# Designing a minibinder against an Acetobacteraceae carrier domain-containing protein

Target sequence: MSETVESVSALIIQKLLANPKVPRDIDGNCKIMDDLAFDSLAVMNFVMEVEDDMDVSVPLDKLADIRTINDLAACVVDLKNKG

Starting binder: SPEEEAEKEKFLEHLFVLGRVLLRQVEMYTAEEVLELGKKLLGVMTGIPYEKLEAKFPDEIEAFKKKLVKEFEAEKKAKKKAKKKASKKGKKNN

Predicted starting complex, target first:
Amino acid sequence: MSETVESVSALIIQKLLANPKVPRDIDGNCKIMDDLAFDSLAVMNFVMEVEDDMDVSVPLDKLADIRTINDLAACVVDLKNKG
Amino acid sequence: SPEEEAEKEKFLEHLFVLGRVLLRQVEMYTAEEVLELGKKLLGVMTGIPYEKLEAKFPDEIEAFKKKLVKEFEAEKKAKKKAKKKASKKGKKNN
């Protein structure tokens, strides 16, 4: 059975909540930089961690368009289902 | 000035992380494509339009571009060579 945006978002959120500075009430609509207070370096490192955990490679043109946790999750689901 | 050196050092840190991100993309893009996407990503990372960054740090950006292209092509060649060897080995192991 293929992973869903909701299940991947939940995994991403679980990973984020391991960081005590991340707000406890986040959901998939949270903007990674604005709502989570990640600077650009933290975002890039976090995306690389997600890529490694999910065994995907996010294309750069999609990476530039990712704003929310759901955006990243949808990208991961698309990559896993097609590849 | 000390202020300008601190600003440059922070910018160089952004370039370092960007380079690591872009070098993961050697199998999906050409060097030219990754440079163009890198300009967009650098603007997002810094919050400063690329044109202003280029005007302020021209030498640093030029050095980064040259190093990136060289490393990108070397990594692409290394991955192609390793993939060729792994393909032979992977057929036996798969």
């Amino acid at each position: 059975m293929s992973e869903t945006v909701e299940s991947v978002s939940a995994l991403i959120i679980q990973k984020l909540l391991a960081n005590p500075k991340v707000p406890r009430d986040i959901d998939g609509n949270c903007k990674i930089m604005d709502d989570l207070a990640f600077d650009s370096l933290a975002v890039m490192n976090f995306v690389m961690e997600v890529e490694d955990d999910m065994d995907v490679s996010v294309p750069l043109d999609k990476l530039a368009d990712i704003r929310t946790i759901n955006d990243l999750a949808a990208c991961v689901v698309d990559l896993k289902n097609k590849g | 000035s000390p202020e300008e050196e601190a600003e440059k050092e922070k910018f160089l840190e952004h370039l370092f992380v960007l380079g690591r991100v872009l070098l993961r993309q050697v199998e999906m893009y050409t060097a030219e494509e990754v440079l163009e996407l890198g300009k967009k990503l650098l603007g997002v990372m810094t919050g400063i339009p690329y044109e202003k960054l280029e005007a302020k740090f021209p030498d640093e950006i030029e050095a980064f571009k040259k190093k990136l292209v060289k490393e990108f092509e070397a990594e692409k060649k290394a991955k192609k060579k390793a993939k060729k060897k792994a393909s032979k080995k992977g057929k036996k192991n798969n």

All structures and outcomes here come from comparing computer predictions of the complex, and none is measured.

1. With L22M and R24W in the binder's first helix, predicted affinity falls below that of the starting design, which remains the template (the best design so far). One replacement makes a nonpolar side chain more flexible, and the other trades a positive charge for a bulky ring. Neither binder is placed reliably on the target, so contacts cannot explain the loss.

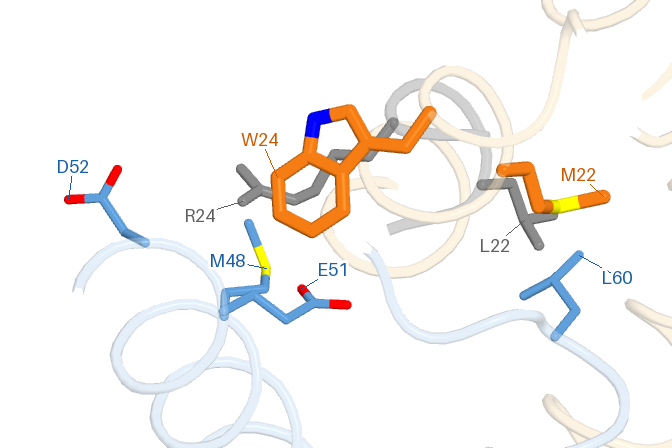
R24W and L22M are shown with old side chains in gray, new ones in orange, and target M48, E51, D52 and L60 in blue. The close-ups each come from a single predicted structure, whose polar contacts are dashed; the text goes by what most predictions agree on, which may be fewer bonds.

2. The M28T, L41Y design's predicted grip is about as tight as before, and the template stays. Binder loop position 28 becomes smaller and more polar, while position 41 in helix 2 becomes aromatic. Without a dependable model of either complex, this says little about what these sites prefer.

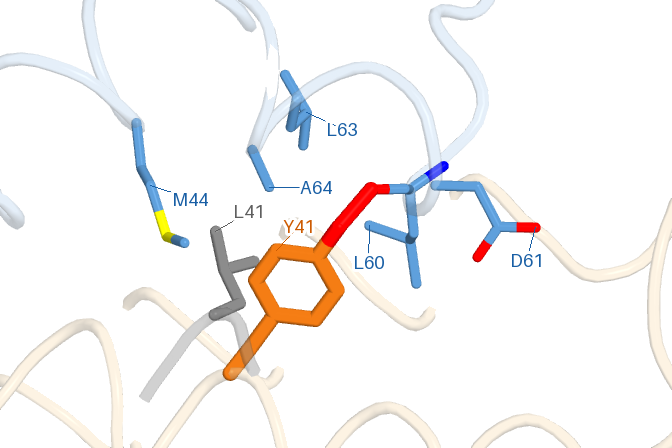
Binder L41Y is shown with target M44, L60, L63 and A64.

3. With Y29N in the loop, the binder is predicted to bind more weakly than the template, and the replacement is dropped. Tyrosine's ring or reach may offer something that a short amide cannot, but the binding geometry is too uncertain to say what.

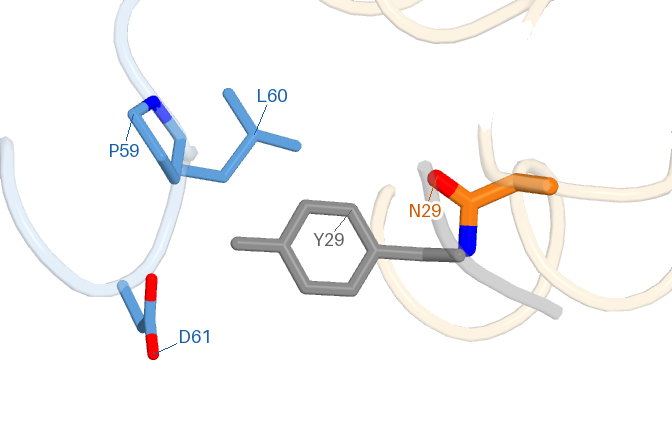
Y29N is shown with target P59, L60 and D61.

4. With V21L and L22M in helix 1, modelled engagement intensifies greatly, and this design becomes the template. The binder now takes a well-defined position: its L21 nestles against target M44, M48 and L63, while M22 only grazes target L60. Leucine's extra carbon plausibly helps it reach this nonpolar patch, although the paired replacements cannot be credited separately.

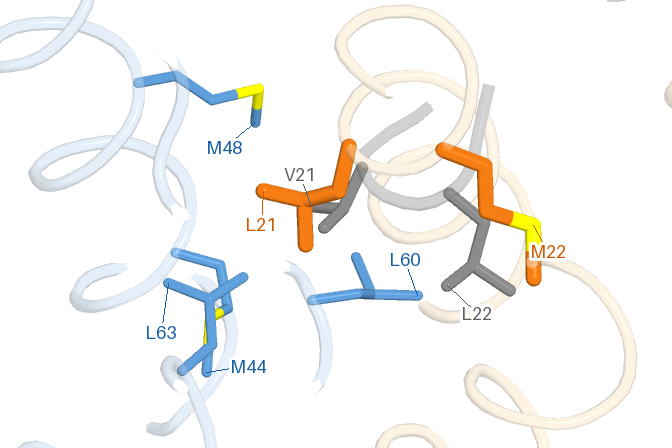
V21L and L22M are shown with target M44, M48, L60 and L63.

5. Q25N improves predicted affinity and is carried forward. Both amides hydrogen-bond from the binder's loop to the backbone of target V58 and L60 and rest against P59. The shorter asparagine gives up packing against target L60, which binder M22 now meets more fully, and binder K10 gains a salt bridge to target D39. Keeping the bonds with a shorter side chain may let the surfaces fit together better.

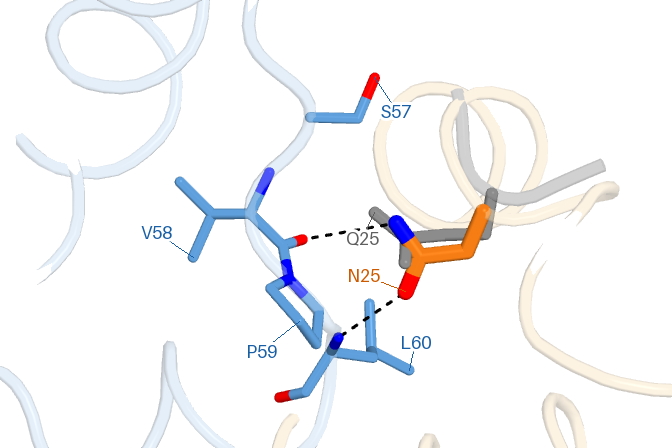
Q25N is shown with target S57, V58, P59 and L60.

6. The M22L, M28R, L37Q design's predicted grip is looser, so the template stands. Position 22 still touches target L60, R28 hydrogen-bonds to the backbone of target S57, and position 37 in helix 2 shifts from target D61 to L60. Other binder residues also gain contact with L60, but L21 loses target M44, and R24 and N25 lose hydrogen bonds to target S57 and V58, respectively. These losses may outweigh the gains.

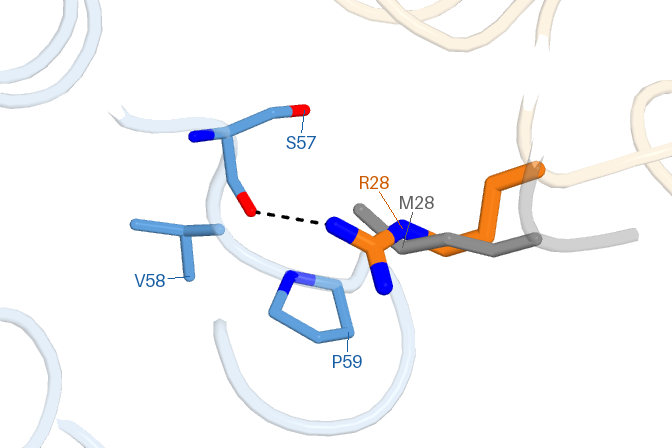
M28R is shown with target S57, V58 and P59.

7. Carrying M22A, L41F and M45L, the binder is expected to bind far more weakly than the template and is set aside. A22 no longer reaches target L60. In helix 2, L45 keeps target S40 but loses M44, which F41 adds to its existing partners. Lost packing or an awkwardly large ring could be responsible.

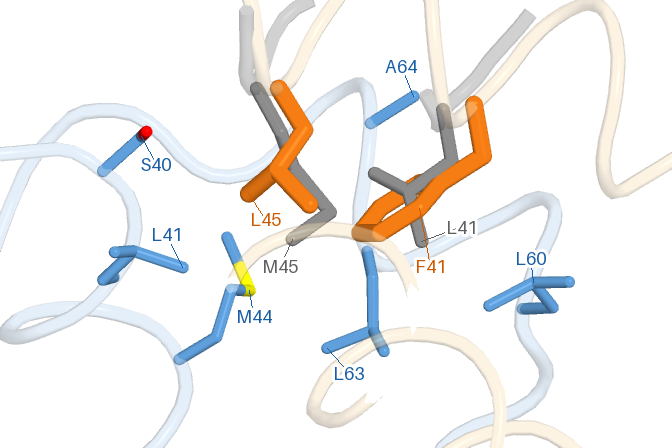
Binder L41F and M45L are shown with target S40, M44, L60, L63 and A64.

8. With R20F, N25M and L41F, computed engagement wanes sharply, and none is kept. In the template, R20 hydrogen-bonds to target N45, N25 bonds to the target's loop backbone, and binder L41 lies against target L60, L63 and A64. The new design cannot be positioned reliably. Its nonpolar side chains cannot reproduce those bonds, a possible cause, though L41F may also contribute.

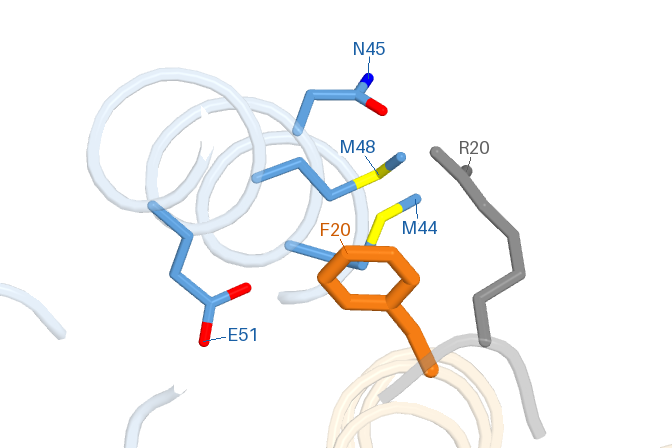
R20F is shown with target M44, N45, M48 and E51.

9. M28R and V34A leave predicted affinity about level, and the template is unchanged. Where methionine simply lies against target S57, arginine hydrogen-bonds to its backbone and side chain, still touching P59. Position 34 in helix 2 only brushes target L60 either way. Binder Y29 gains a bond to the L60 backbone, but N25 loses its own and binder L41 loses its L60 packing, so the effects may cancel.

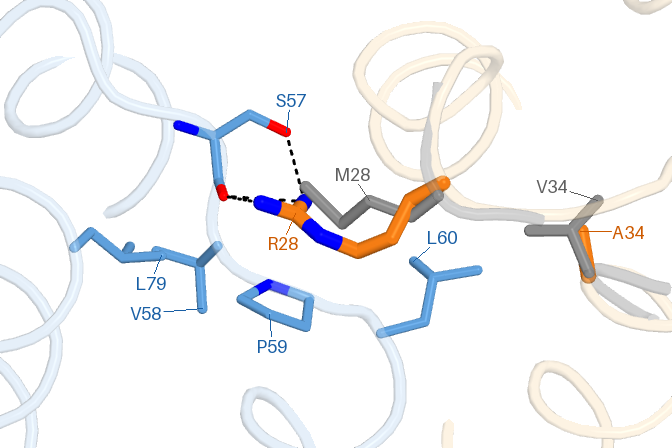
M28R and V34A are shown with target S57, V58, P59 and L60.

10. The M28R, L37Q, K81A design's predicted grip is tighter, making it the new template. R28 again bonds to the backbone and side chain of target S57, and position 37 moves from target D61 to L60. Binder N25 switches a hydrogen bond to S57, Y29 takes over bonding to the L60 backbone, and M22 loses its L60 packing. This rearranged network may help, but the contacts do not settle the cause. Design 6 differs only in having L22 and K81, and position 81, in helix 4, makes no lasting target contact as lysine or alanine.

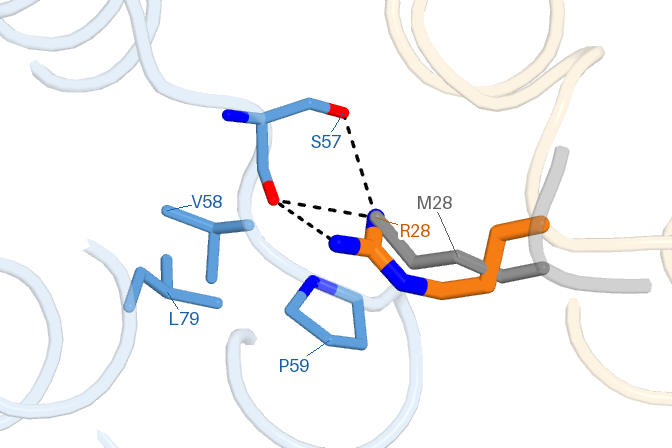
M28R is shown with target S57, V58, P59 and L79.

11. With V17W, L21F and V34S, the binder is predicted to bind far more weakly, and the template stays. In the template, V17 touches target L41, L21 fits against target M44, M48 and L63, and V34 is peripheral. Two large rings may overcrowd the face of helix 1, but there is no trustworthy model of the new complex to confirm this.

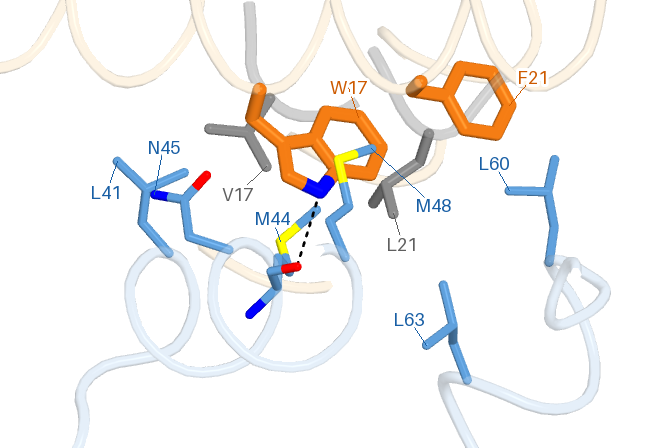
V17W and L21F are shown with target L41, M44, M48 and L63.

12. L21A and L41I greatly diminish predicted affinity and are discarded. A21 only skims the patch that leucine covers, and I41 keeps target L60 but loses L63 and A64. Binder N25 also loses its bonds to target S57 and V58, and binder V44 leaves target A64. Poorer filling of the nonpolar center probably unsettles the surrounding contacts.

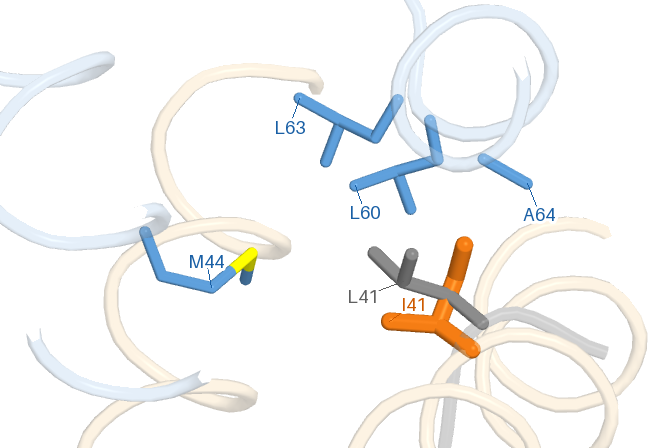
Binder L41I is shown with target M44, L60, L63 and A64.

13. The R28E design's modelled grip is looser, so arginine stays. Glutamate keeps neither the hydrogen bonds to target S57 nor the contact with P59, and binder N25 loses its S57 bond too. Arginine's long, hydrogen-donating side chain seems to suit this loop better than a shorter, negatively charged acceptor.

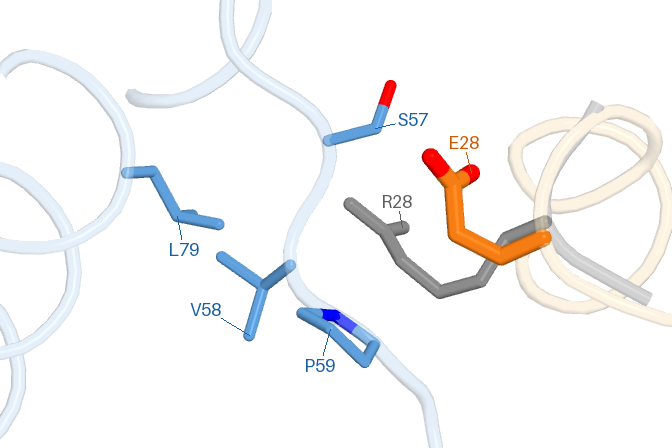
R28E is shown with target S57, V58, P59 and L79.

14. With E13Y and L41I, the binder is expected to bind more weakly than the template, and neither is kept. Y13 in helix 1 lies against target L41, which glutamate hardly reaches. However, binder I41 and V44 both lose target A64, and the hydrogen bond to target S40 passes from the backbone of binder M45 to that of V44. A64 is also lost in design 12, suggesting that isoleucine, branched nearer the backbone, fits less well than leucine.

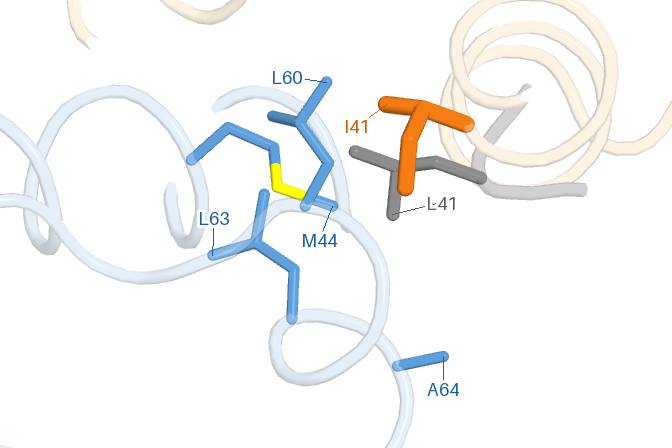
Binder L41I is shown with target M44, L60, L63 and A64.

15. With H14M, R20K and N25R, predicted engagement wanes steeply, and the template stands. M14 only grazes histidine's partner, target L41, and K20 keeps target M48 but loses the N45 hydrogen bond. R25 trades the bond to target S57 for a salt bridge with E51, and binder K40 gains one with target D65. Meanwhile, binder R24 and Y29 lose hydrogen bonds to the target loop, and R28 leaves target P59. The new charge pairs apparently cannot offset this disruption.

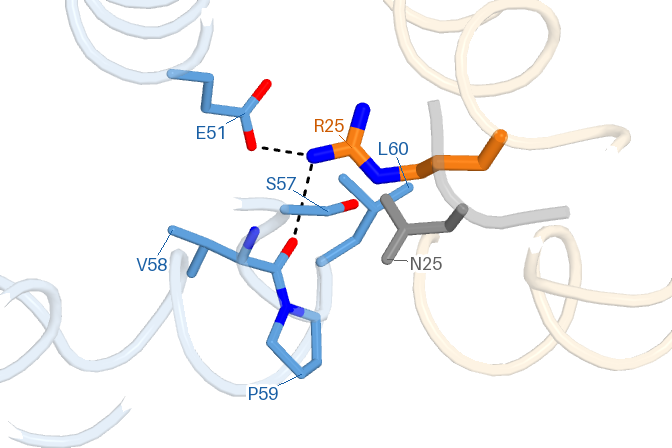
N25R is shown with target E51, S57, V58, P59 and L60.

16. R20Y and L41I lower predicted affinity by a large margin and are not adopted. They replace the arginine that meets target N45 and M48 and the leucine that meets target L60, L63 and A64. Either change could matter, and the new complex is too uncertain to reveal which contacts survive.

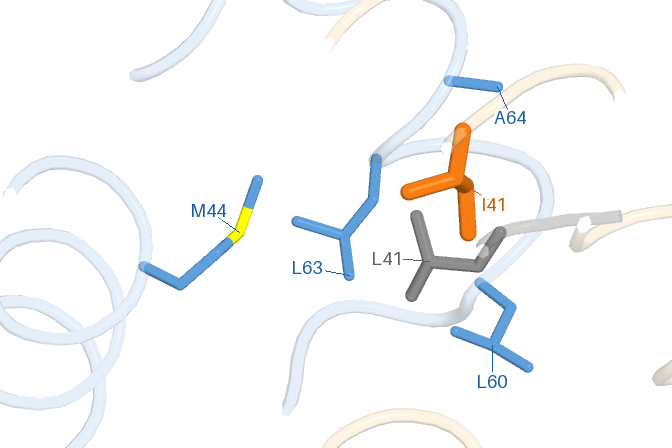
Binder L41I is shown with target M44, L60, L63 and A64.

The best overall is design 10, which carries V21L, L22M, Q25N, M28R, L37Q and K81A. Its interface is modelled with confidence, and it is predicted to bind far better than the starting binder.

Final binder: SPEEEAEKEKFLEHLFVLGRLMLRNVERYTAEEVLEQGKKLLGVMTGIPYEKLEAKFPDEIEAFKKKLVKEFEAEKKAKKAAKKKASKKGKKNN

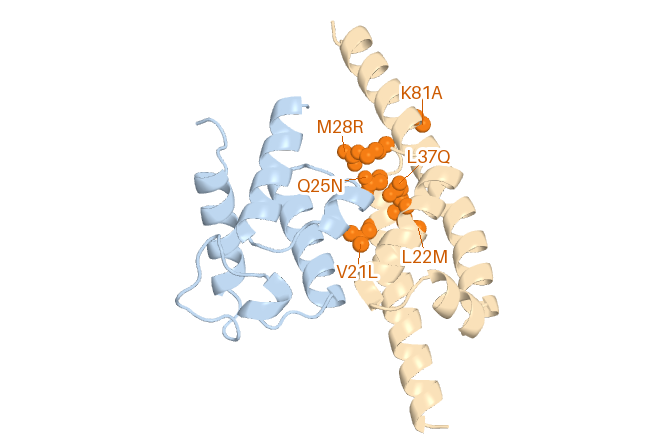
The final complex is shown with the target in pale blue, the binder in pale orange, and side chains that differ from the start as orange spheres.

The predictions favor a binder with a closely fitted nonpolar center. Leucine at binder position 21 covers target M44, M48 and L63, and leucine at 41 covers target L60, L63 and A64. Around them, binder H14 and V17 meet target L41, while binder V44 and M45 meet target A64 and M44, respectively.

Beside this center, they favor hydrogen-bonding side chains of suitable length along the target's S57 to D61 stretch: asparagine over glutamine at binder position 25, arginine over glutamate at 28, and tyrosine over asparagine at 29. The best design also keeps R20, bonded to target N45, and R24, paired with target E51 and D52.

Designs that put rings at binder positions 17, 20, 21 or 24, shrink 21 to alanine, lengthen 25, or place isoleucine or phenylalanine at 41 all have weaker predicted binding. Most of these replacements come in combinations, so they are changes to avoid provisionally, with their individual costs unknown.